The binder covers an exposed strand of the Gp37 protein, where backbone groups are available for pairing, along with a neighbouring helical patch that carries both basic and hydrophobic side chains.

Target sequence: MTDVSRIPAAIDGLVALCTTATAPAEPLHGVHVYDGPPVTDLSDPLMLFLGDTPDTLESVTGTQTFAELGGASRDETFSISCTAVARSGDTDMKARRDAAHAIMAAVERLLRPGEPGADITLGGAVLWAQVGGDIVLSQLQYAKGSLARLRFAVTCRARLT

Starting minibinder, 84 residues: GATVIIKNDGKDFKIVDVEWDVELPDDLAIFVEAYFNKNGDAVVTITVDAEEDVDLILTVTLTDKDGNTETYTEDVTVEAPHHN

A model of the two together, with the target as the first chain:
């Protein structure tokens, strides 16, 4: 199949970038990174799910609005849905939501131009990627447990050739 | 359940955080969800797994891209589910 969309490569690149960043002293150390949605009940305290429900905003242009005149090249804009989860057996909900936000902040840092270890191209899959889109915070508290879930997006711009 | 909406007044907030002041008995749970709608309003929904309505104080903190915050405090009655 010819790649008529950069979405698969972008997801692969984001997974690779984040997985590399789980090494000691890296921004996602201690976070279990998953490619796609969870398949079972998971008990890890810190989790990041990449590409579980990608939103796609595909654009096709051969026009001047993208500094490209008369070419056959097309641009594609899309969002990769991401979910950060923090859980614990205690009821410290502030700690849970702070941990979920720290996961998103680590992803944002990996997509910040000029930061060590950052790669806004997702291994060359896209022209640029950044944390964006709508953010949804979900918090669940019960007597002997707390969980925070932060849904966010990595918004990408790609050039199809 | 309950819904609290903080109307957008032209500021560009990116993060909504929520906390509340209720202690739940061992067999009850509270679920809180927060996001910005298409108009930029902060929307907070609260549901409880309880037989009776729960009164709580909700604290909502909105943060912009520069780290500036605004905090709102609301007294909320969360209606217990009628069918559970």
């Amino acid at each position: 199949m010819t790649d008529v969309s950069r979405i698969p490569a972008a997801i692969d690149g984001l997974v690779a970038l984040c997985t590399t960043a789980t090494a000691p002293a890296e921004p996602l150390h201690g976070v279990h990174v998953y490619d796609g949605p969870p398949v079972t009940d998971l008990s890890d305290p810190l989790m990041l799910f990449l590409g579980d429900t990608p939103d796609t905003l595909e654009s096709v242009t051969g026009t001047q609005t993208f500094a490209e005149l008369g070419g056959a090249s097309r641009d594609e804009t899309f969002s990769i849905s991401c979910t950060a989860v923090a859980r614990s057996g205690d009821t410290d909900m502030k700690a849970r939501r702070d941990a979920a936000h720290a996961i998103m902040a680590a992803v944002e840092r990996l997509l910040r131009p000029g930061e060590p270890g950052a790669d806004i191209t997702l291994g060359g899959a896209v022209l640029w990627a950044q944390v964006g889109g709508d953010i949804v915070l979900s918090q669940l508290q019960y007597a002997k447990g707390s969980l925070a879930r932060l849904r966010f997006a990595v918004t990408c711009r790609a050039r199809l050739t | 359940g309950a819904t609290v909406i903080i109307k957008n007044d032209g500021k560009d907030f990116k993060i909504v955080d929520v906390e509340w002041d209720v202690e739940l008995p061992d067999d009850l749970a509270i679920f809180v969800e927060a996001y910005f709608n298409k108009n930029g309003d902060a929307v907070v929904t609260i549901t409880v797994d309880a037989e009776e309505d729960v009164d709580l104080i909700l604290t909502v903190t909105l943060t912009d891209k520069d780290g500036n915050t605004e905090t709102y405090t609301e007294d909320v009655t969360v209606e217990a589910p009628h069918h559970n």

In the starting model, the binder's third strand ran alongside the target strand, with binder Ile30, Val32 and Ala34 making backbone hydrogen bonds to target Gln141, Gln139 and Leu137, respectively. The binder's second strand reached the helical patch, where its Asp17, Glu19 and Trp20 met target His101, Arg97 and Met93.

All structures here were computed, and each effect on binding is a judgement of the predicted interface, with nothing measured. Every mutant was built on and compared with the best design up to that point, called the reference, and edits always refer to the binder.

## Mutant 1: L24V

The predicted binding verdict on L24V was no real change. Leu24 sat in a binder loop and only grazed target Gln141 and Ala143. Valine settled more closely against both and also met target Tyr142, but that extra contact brought no evident benefit. The starting design remained the reference.

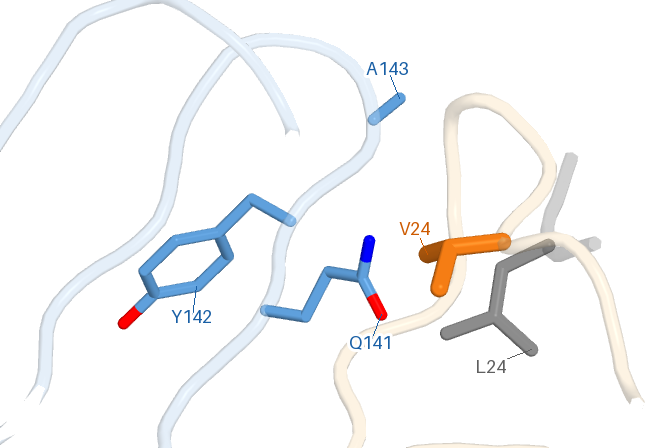
L24V beside target Gln141, Tyr142 and Ala143, with the old side chain in gray, the new one in orange and target residues in blue. The close-ups each come from a single predicted structure, whose polar contacts are dashed; some don't hold up in repeat predictions, and the text doesn't count them.

## Mutant 2: F31L

Set against the reference, the F31L variant was predicted to bind tighter. Phe31, on the binder's third strand, had rested against target Ser138 and Leu140, whereas leucine kept only the Leu140 contact. Nearby, binder Glu33 shifted its packing from target Val136 to Ser138. A plausible reading is that leucine matched the hydrophobic partner well enough without putting a bulky ring beside a small polar residue. F31L was carried forward.

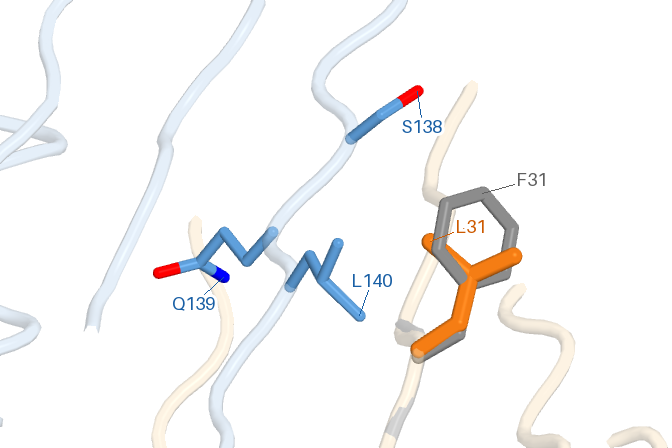
F31L with target Ser138, Gln139 and Leu140.

## Mutant 3: W20Y

W20Y was a large loss for predicted binding. From the binder's second strand, Trp20 had spanned target Met93, Gln139 and Gln141 and hydrogen bonded to the last of these. Tyrosine kept the bond and the packing at Gln141 but lost the other partners, and a new contact between binder Leu24 and target Tyr142 did not compensate. The smaller ring probably could not bridge the target's helix and strand as the indole had. Trp20 stayed.

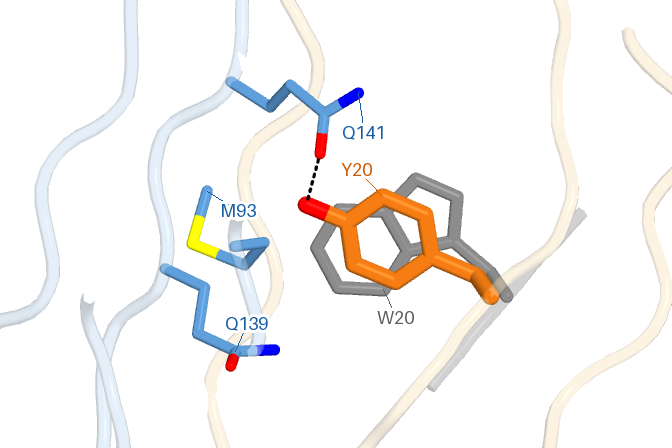
W20Y with target Met93, Gln139 and Gln141.

## Mutant 4: V32S+A34M

Relative to the reference, V32S+A34M was expected to bind worse. Both third-strand positions kept their backbone bonds, to target Gln139 and Leu137 respectively, and the serine added a hydrogen bond to Gln139.

The second strand's contacts changed too. Binder Val16 gained packing with target Leu137, binder Asp17 traded its bond to target His101 for a salt bridge with target Arg97, and binder Trp20 lost its packing against target Met93 and Gln139. Those losses may have outweighed the gains, though this pair alone could not show which edit was responsible. Neither was kept.

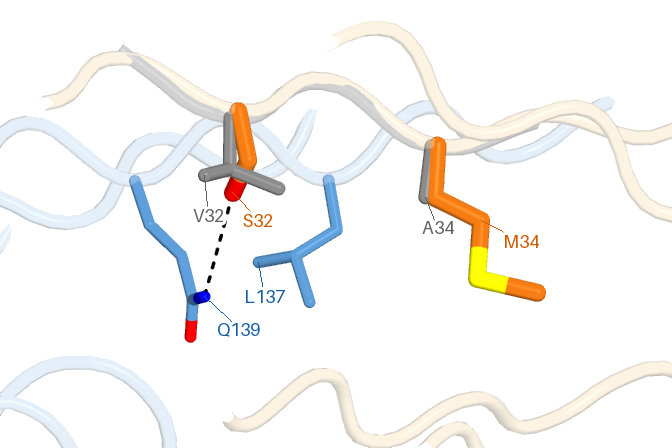
V32S+A34M with target Leu137 and Gln139.

## Mutant 5: V18E

With V18E, modelled binding came out far weaker than for the reference. Val18, on the binder's second strand, had used its backbone to hydrogen bond to target Gln139. The mutant could not be placed reliably on the target, so there were no new contacts to read. Setting a charge close to target Leu137 may have been costly, as may giving up valine's preference for strands. The edit was dropped.

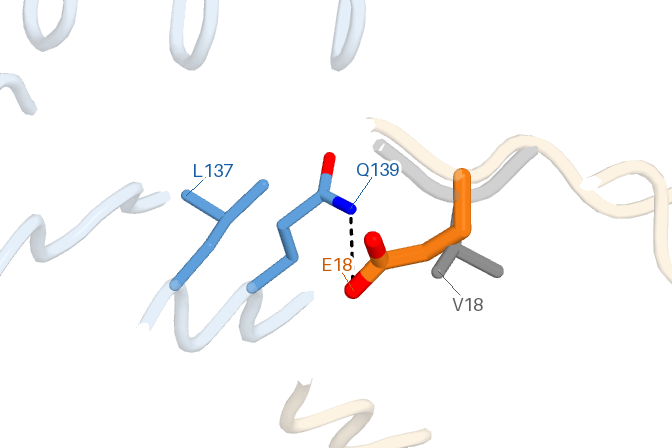
V18E with target Leu137 and Gln139.

## Mutant 6: V32H

Against the target, V32H performed far worse than the reference in the prediction. Binder Val32 had sat in the middle of the paired strand, bonded backbone to backbone with target Gln139, and the histidine variant had no dependable bound arrangement. Histidine has the same backbone groups, so its larger, polar ring was the likely obstacle to pairing. The reference was unchanged.

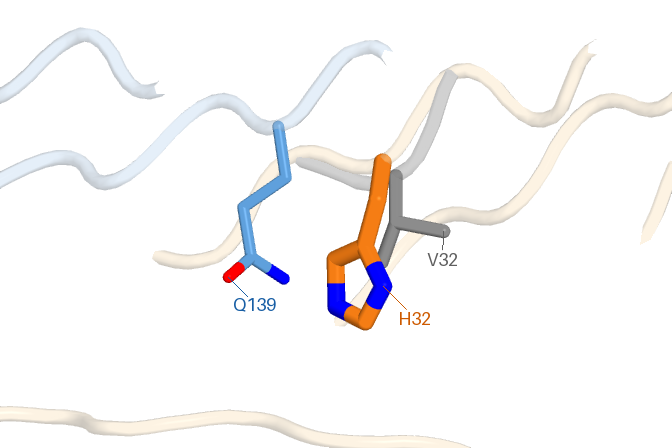
V32H with target Gln139.

## Mutant 7: I15N+V32N

For I15N+V32N, the computed verdict was that binding worsened sharply. Binder Ile15, on the second strand, had only brushed target His101 and Ile135, while binder Val32 paired with target Gln139. How the mutant would sit was uncertain. Both edits replaced a branched, strand-favoring residue with polar asparagine, which could have loosened the binder's sheet, but their effects could not be separated. Both were discarded.

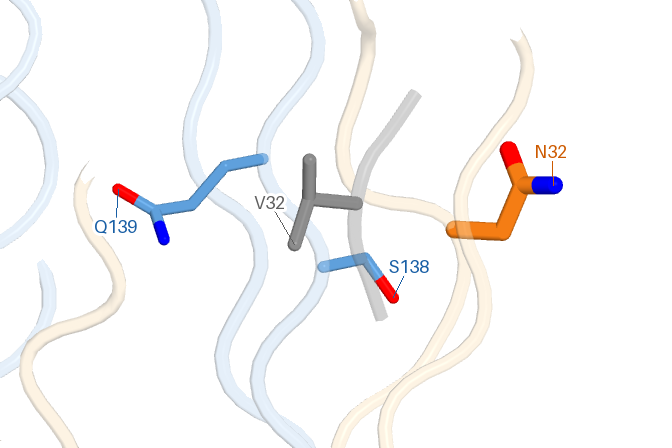
V32N with target Ser138 and Gln139, the variant laid onto the earlier design's pose.

## Mutant 8: V32T

So, V32T versus the reference: the variant bound tighter in the model. Threonine preserved the backbone pairing with target Gln139, and the only change elsewhere was that binder Glu19 stopped packing against target Arg97 while keeping its salt bridge. These contacts did not explain the gain. Threonine does retain valine's compact, beta-branched shape while adding a hydroxyl, which may suit a spot next to a glutamine. V32T joined F31L in the reference.

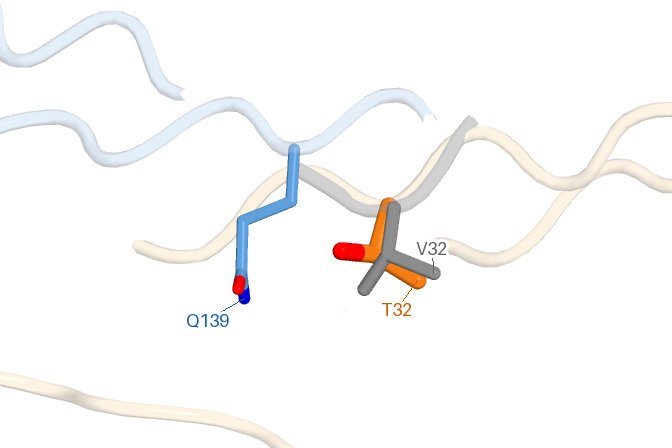
V32T with target Gln139.

## Mutant 9: E19D+I30Q

E19D+I30Q was a heavy loss for computed binding. Binder Glu19 had formed the second strand's salt bridge with target Arg97, and binder Ile30 had both paired with and leaned against target Gln141. No trustworthy placement emerged for the mutant. The shorter acid might have strained the salt bridge, or glutamine might have supported the third strand less well than isoleucine. The pair was set aside.

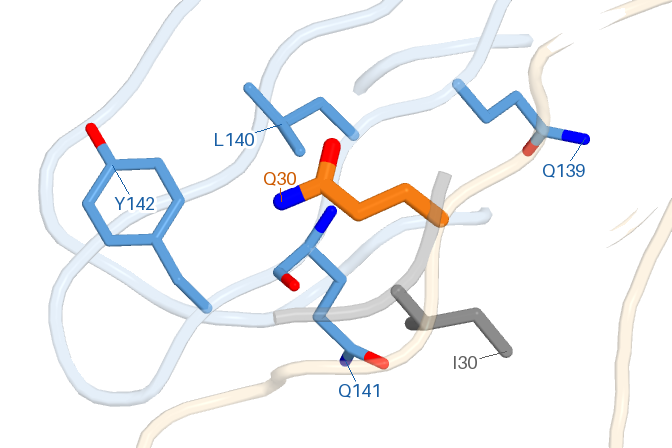
I30Q with target Gln139, Leu140, Gln141 and Tyr142, the variant superimposed on the earlier design's pose.

## Mutant 10: E33R

Compared with the reference, E33R was predicted to bind much worse. Glu33, on the binder's third strand, had lain against target Val136 and hydrogen bonded to target Ser138. Arginine kept the Val136 contact and made a salt bridge with target Asp55, and binder Glu19 regained its packing with target Arg97, but the Ser138 bond was gone. That loss, perhaps along with a positive charge near target Arg149, seems to have cost more than the new bridge returned. Glu33 was retained.

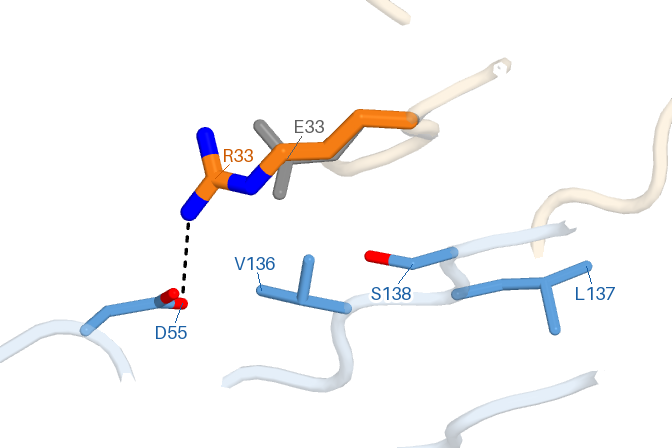
E33R with target Asp55, Val136, Leu137 and Ser138.

## Mutant 11: T32Y

With T32Y, predicted binding fell far below that of the reference. Binder Thr32 had paired with target Gln139, whereas the tyrosine variant could not be positioned with any certainty. Together with the histidine result, this suggested that the middle of the paired strand had little room for a ring, even one able to hydrogen bond. Threonine stayed.

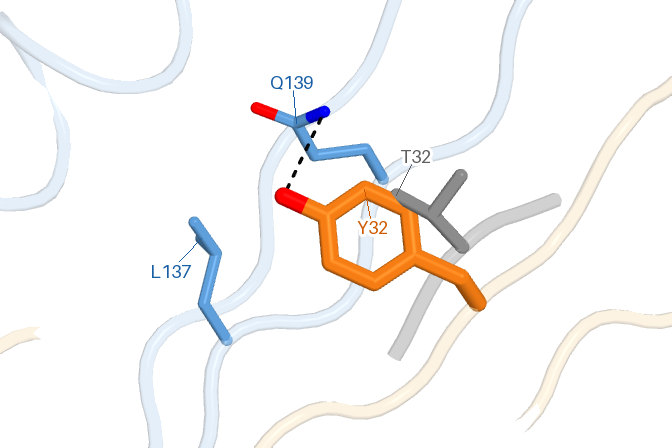
T32Y with target Leu137 and Gln139.

## Mutant 12: V18I

In the modelled complex, V18I fared far worse than the reference. Isoleucine kept the backbone hydrogen bond to target Gln139, but its neighbours on the second strand suffered. Binder Asp17 lost both its bond and its packing with target His101, and binder Trp20 lost its bond to target Gln141. A single extra carbon may have been enough to nudge the strand out of place, and a tight space would also fit the glutamate result. Val18 was kept.

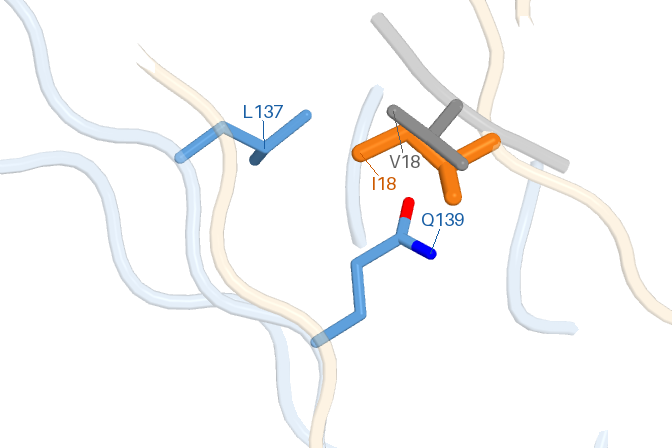
V18I with target Leu137 and Gln139.

## Mutant 13: D17P

The verdict on D17P was that predicted binding worsened greatly. Binder Asp17 had touched and hydrogen bonded to target His101. Proline lay against target Arg97 instead, and binder Trp20 lost its contact with target Met93 and its bond to target Gln141. Proline removes the carboxylate and tends to distort strands, which could account for damage both here and farther along the second strand. It was not adopted.

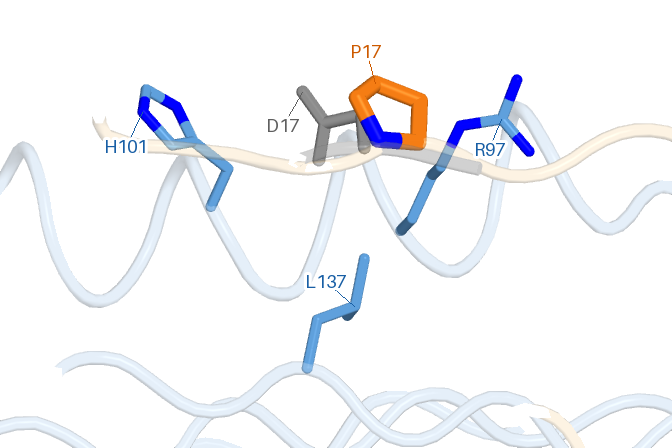
D17P with target Arg97, His101 and Leu137.

## Mutant 14: E19D+L24F

Versus the reference, the E19D+L24F variant was computed to bind tighter. Binder Asp19 maintained the salt bridge with target Arg97, and loop residue 24 of the binder had no consistent target contact before or after. New hydrogen bonds ran from the backbone of binder Val18 to target Arg97 and from binder Thr32 to target Gln139. Meanwhile, binder Asp17 and Ile30 lost their packing with target His101 and Gln141, respectively.

The shorter acid may have drawn the arginine toward the binder's backbone, but neither edit was tested alone. The result also cast suspicion on I30Q in mutant 9, since aspartate was acceptable here. Both E19D and L24F were carried forward.

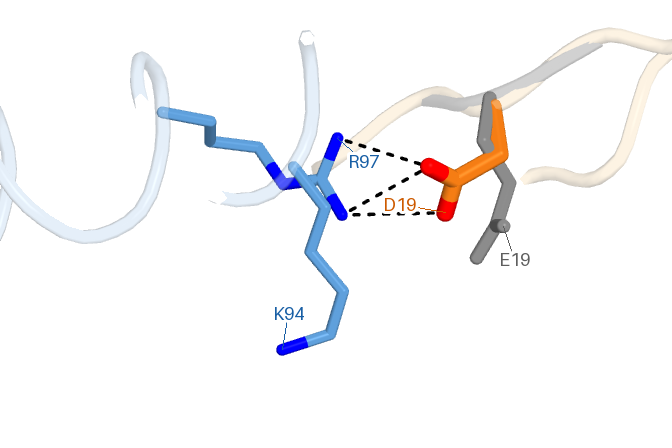
E19D with target Lys94 and Arg97.

## Mutant 15: A34M

A34M on its own was a large predicted loss for binding. The third-strand backbone pairing with target Leu137 survived, binder Phe24 gained contact with target Gln141, and binder Glu33 formed a salt bridge with target Arg149, so the contacts did not account for the drop. Methionine may simply have been too long for this spot, which would be consistent with mutant 4. Alanine stayed.

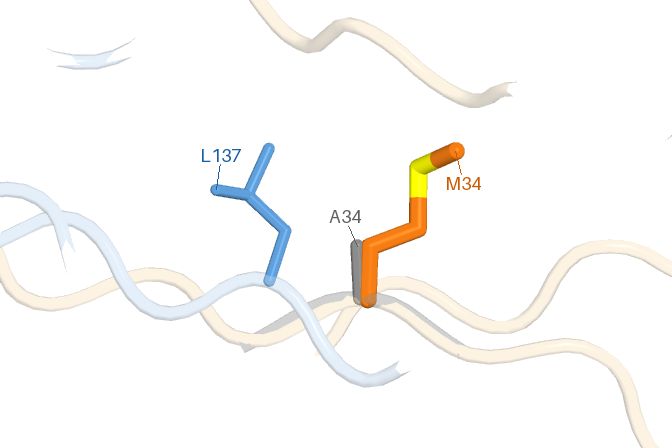
A34M with target Leu137.

## Mutant 16: V16Y

Relative to the reference, V16Y was expected to bind far worse. Val16, on the binder's second strand, had made only glancing contact with target Leu137. The tyrosine's backbone hydrogen bonded to target His101, while binder Asp17 lost its own bond to that histidine. The salt bridge between binder Glu33 and target Arg149 appeared again without rescuing the design. The bulky ring probably altered how the strand met the helix, and the edit was rejected.

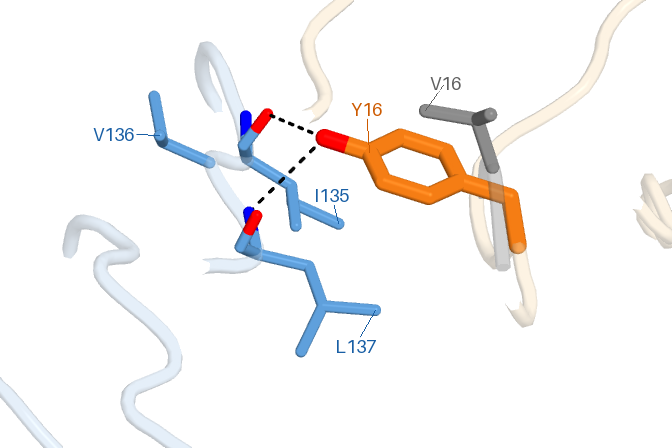
V16Y with target Ile135, Val136 and Leu137.

## Mutant 17: K14E+E33D

With K14E+E33D, computed binding came out far weaker than for the reference. Binder Lys14, on the second strand, had just skimmed target Ile135, while binder Glu33 had engaged target Val136 and Ser138. The mutant's position was too uncertain to interpret. Aspartate may have been too short to reach the serine, but the charge reversal at binder position 14 could also have contributed. Neither edit was kept.

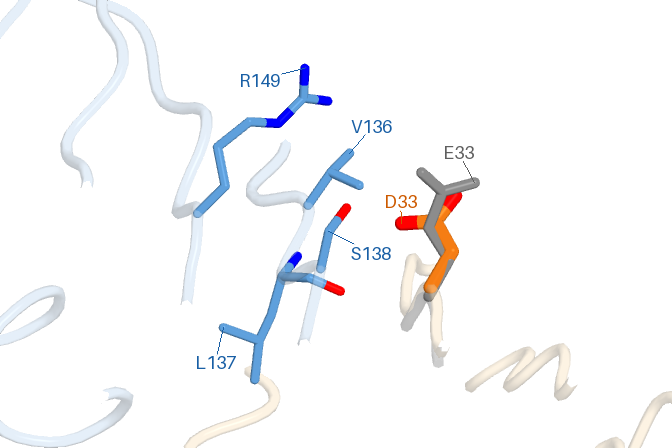
E33D with target Val136, Leu137, Ser138 and Arg149, the variant overlaid on the earlier design's pose.

## The overall best and what the target favors

The best design was mutant 14, which carried E19D+L24F+F31L+V32T relative to the start. It was predicted to bind far better than the starting design, and its interface was modelled with confidence.

Final sequence: GATVIIKNDGKDFKIVDVDWDVEFPDDLAILTEAYFNKNGDAVVTITVDAEEDVDLILTVTLTDKDGNTETYTEDVTVEAPHHN

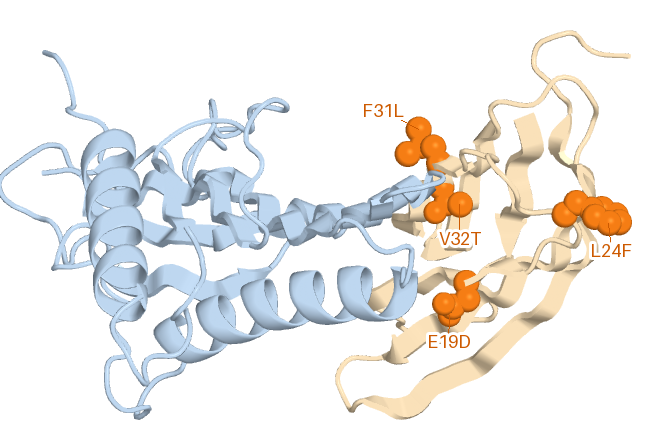
The whole final complex, with the target in pale blue, the binder in pale orange and the side chains that differ from the start as orange spheres.

The predictions favored a binder strand whose positions 30, 32 and 34 paired with the backbone of target Gln141, Gln139 and Leu137. Isoleucine, threonine and alanine filled those places in the best design, and position 32 in particular preferred a small, beta-branched side chain. Between them, binder Leu31 suited target Leu140 better than phenylalanine did, and binder Glu33 reached both target Val136 and Ser138.

On the binder's second strand, the models favored aspartates at 17 and 19 facing target His101 and Arg97, a compact valine at 18, and tryptophan at 20 spanning target Met93, Gln139 and Gln141. The support for Asp19 came only in combination with Phe24 in the binder's loop.

The predictions argued against rings at binder positions 16 and 32, longer side chains at 18 and 34, proline at 17, a smaller aromatic at 20 and arginine at 33. Several such mutants gained a contact and still fared far worse, so the favored approach was to preserve the close fit of both strands before adding anything to it.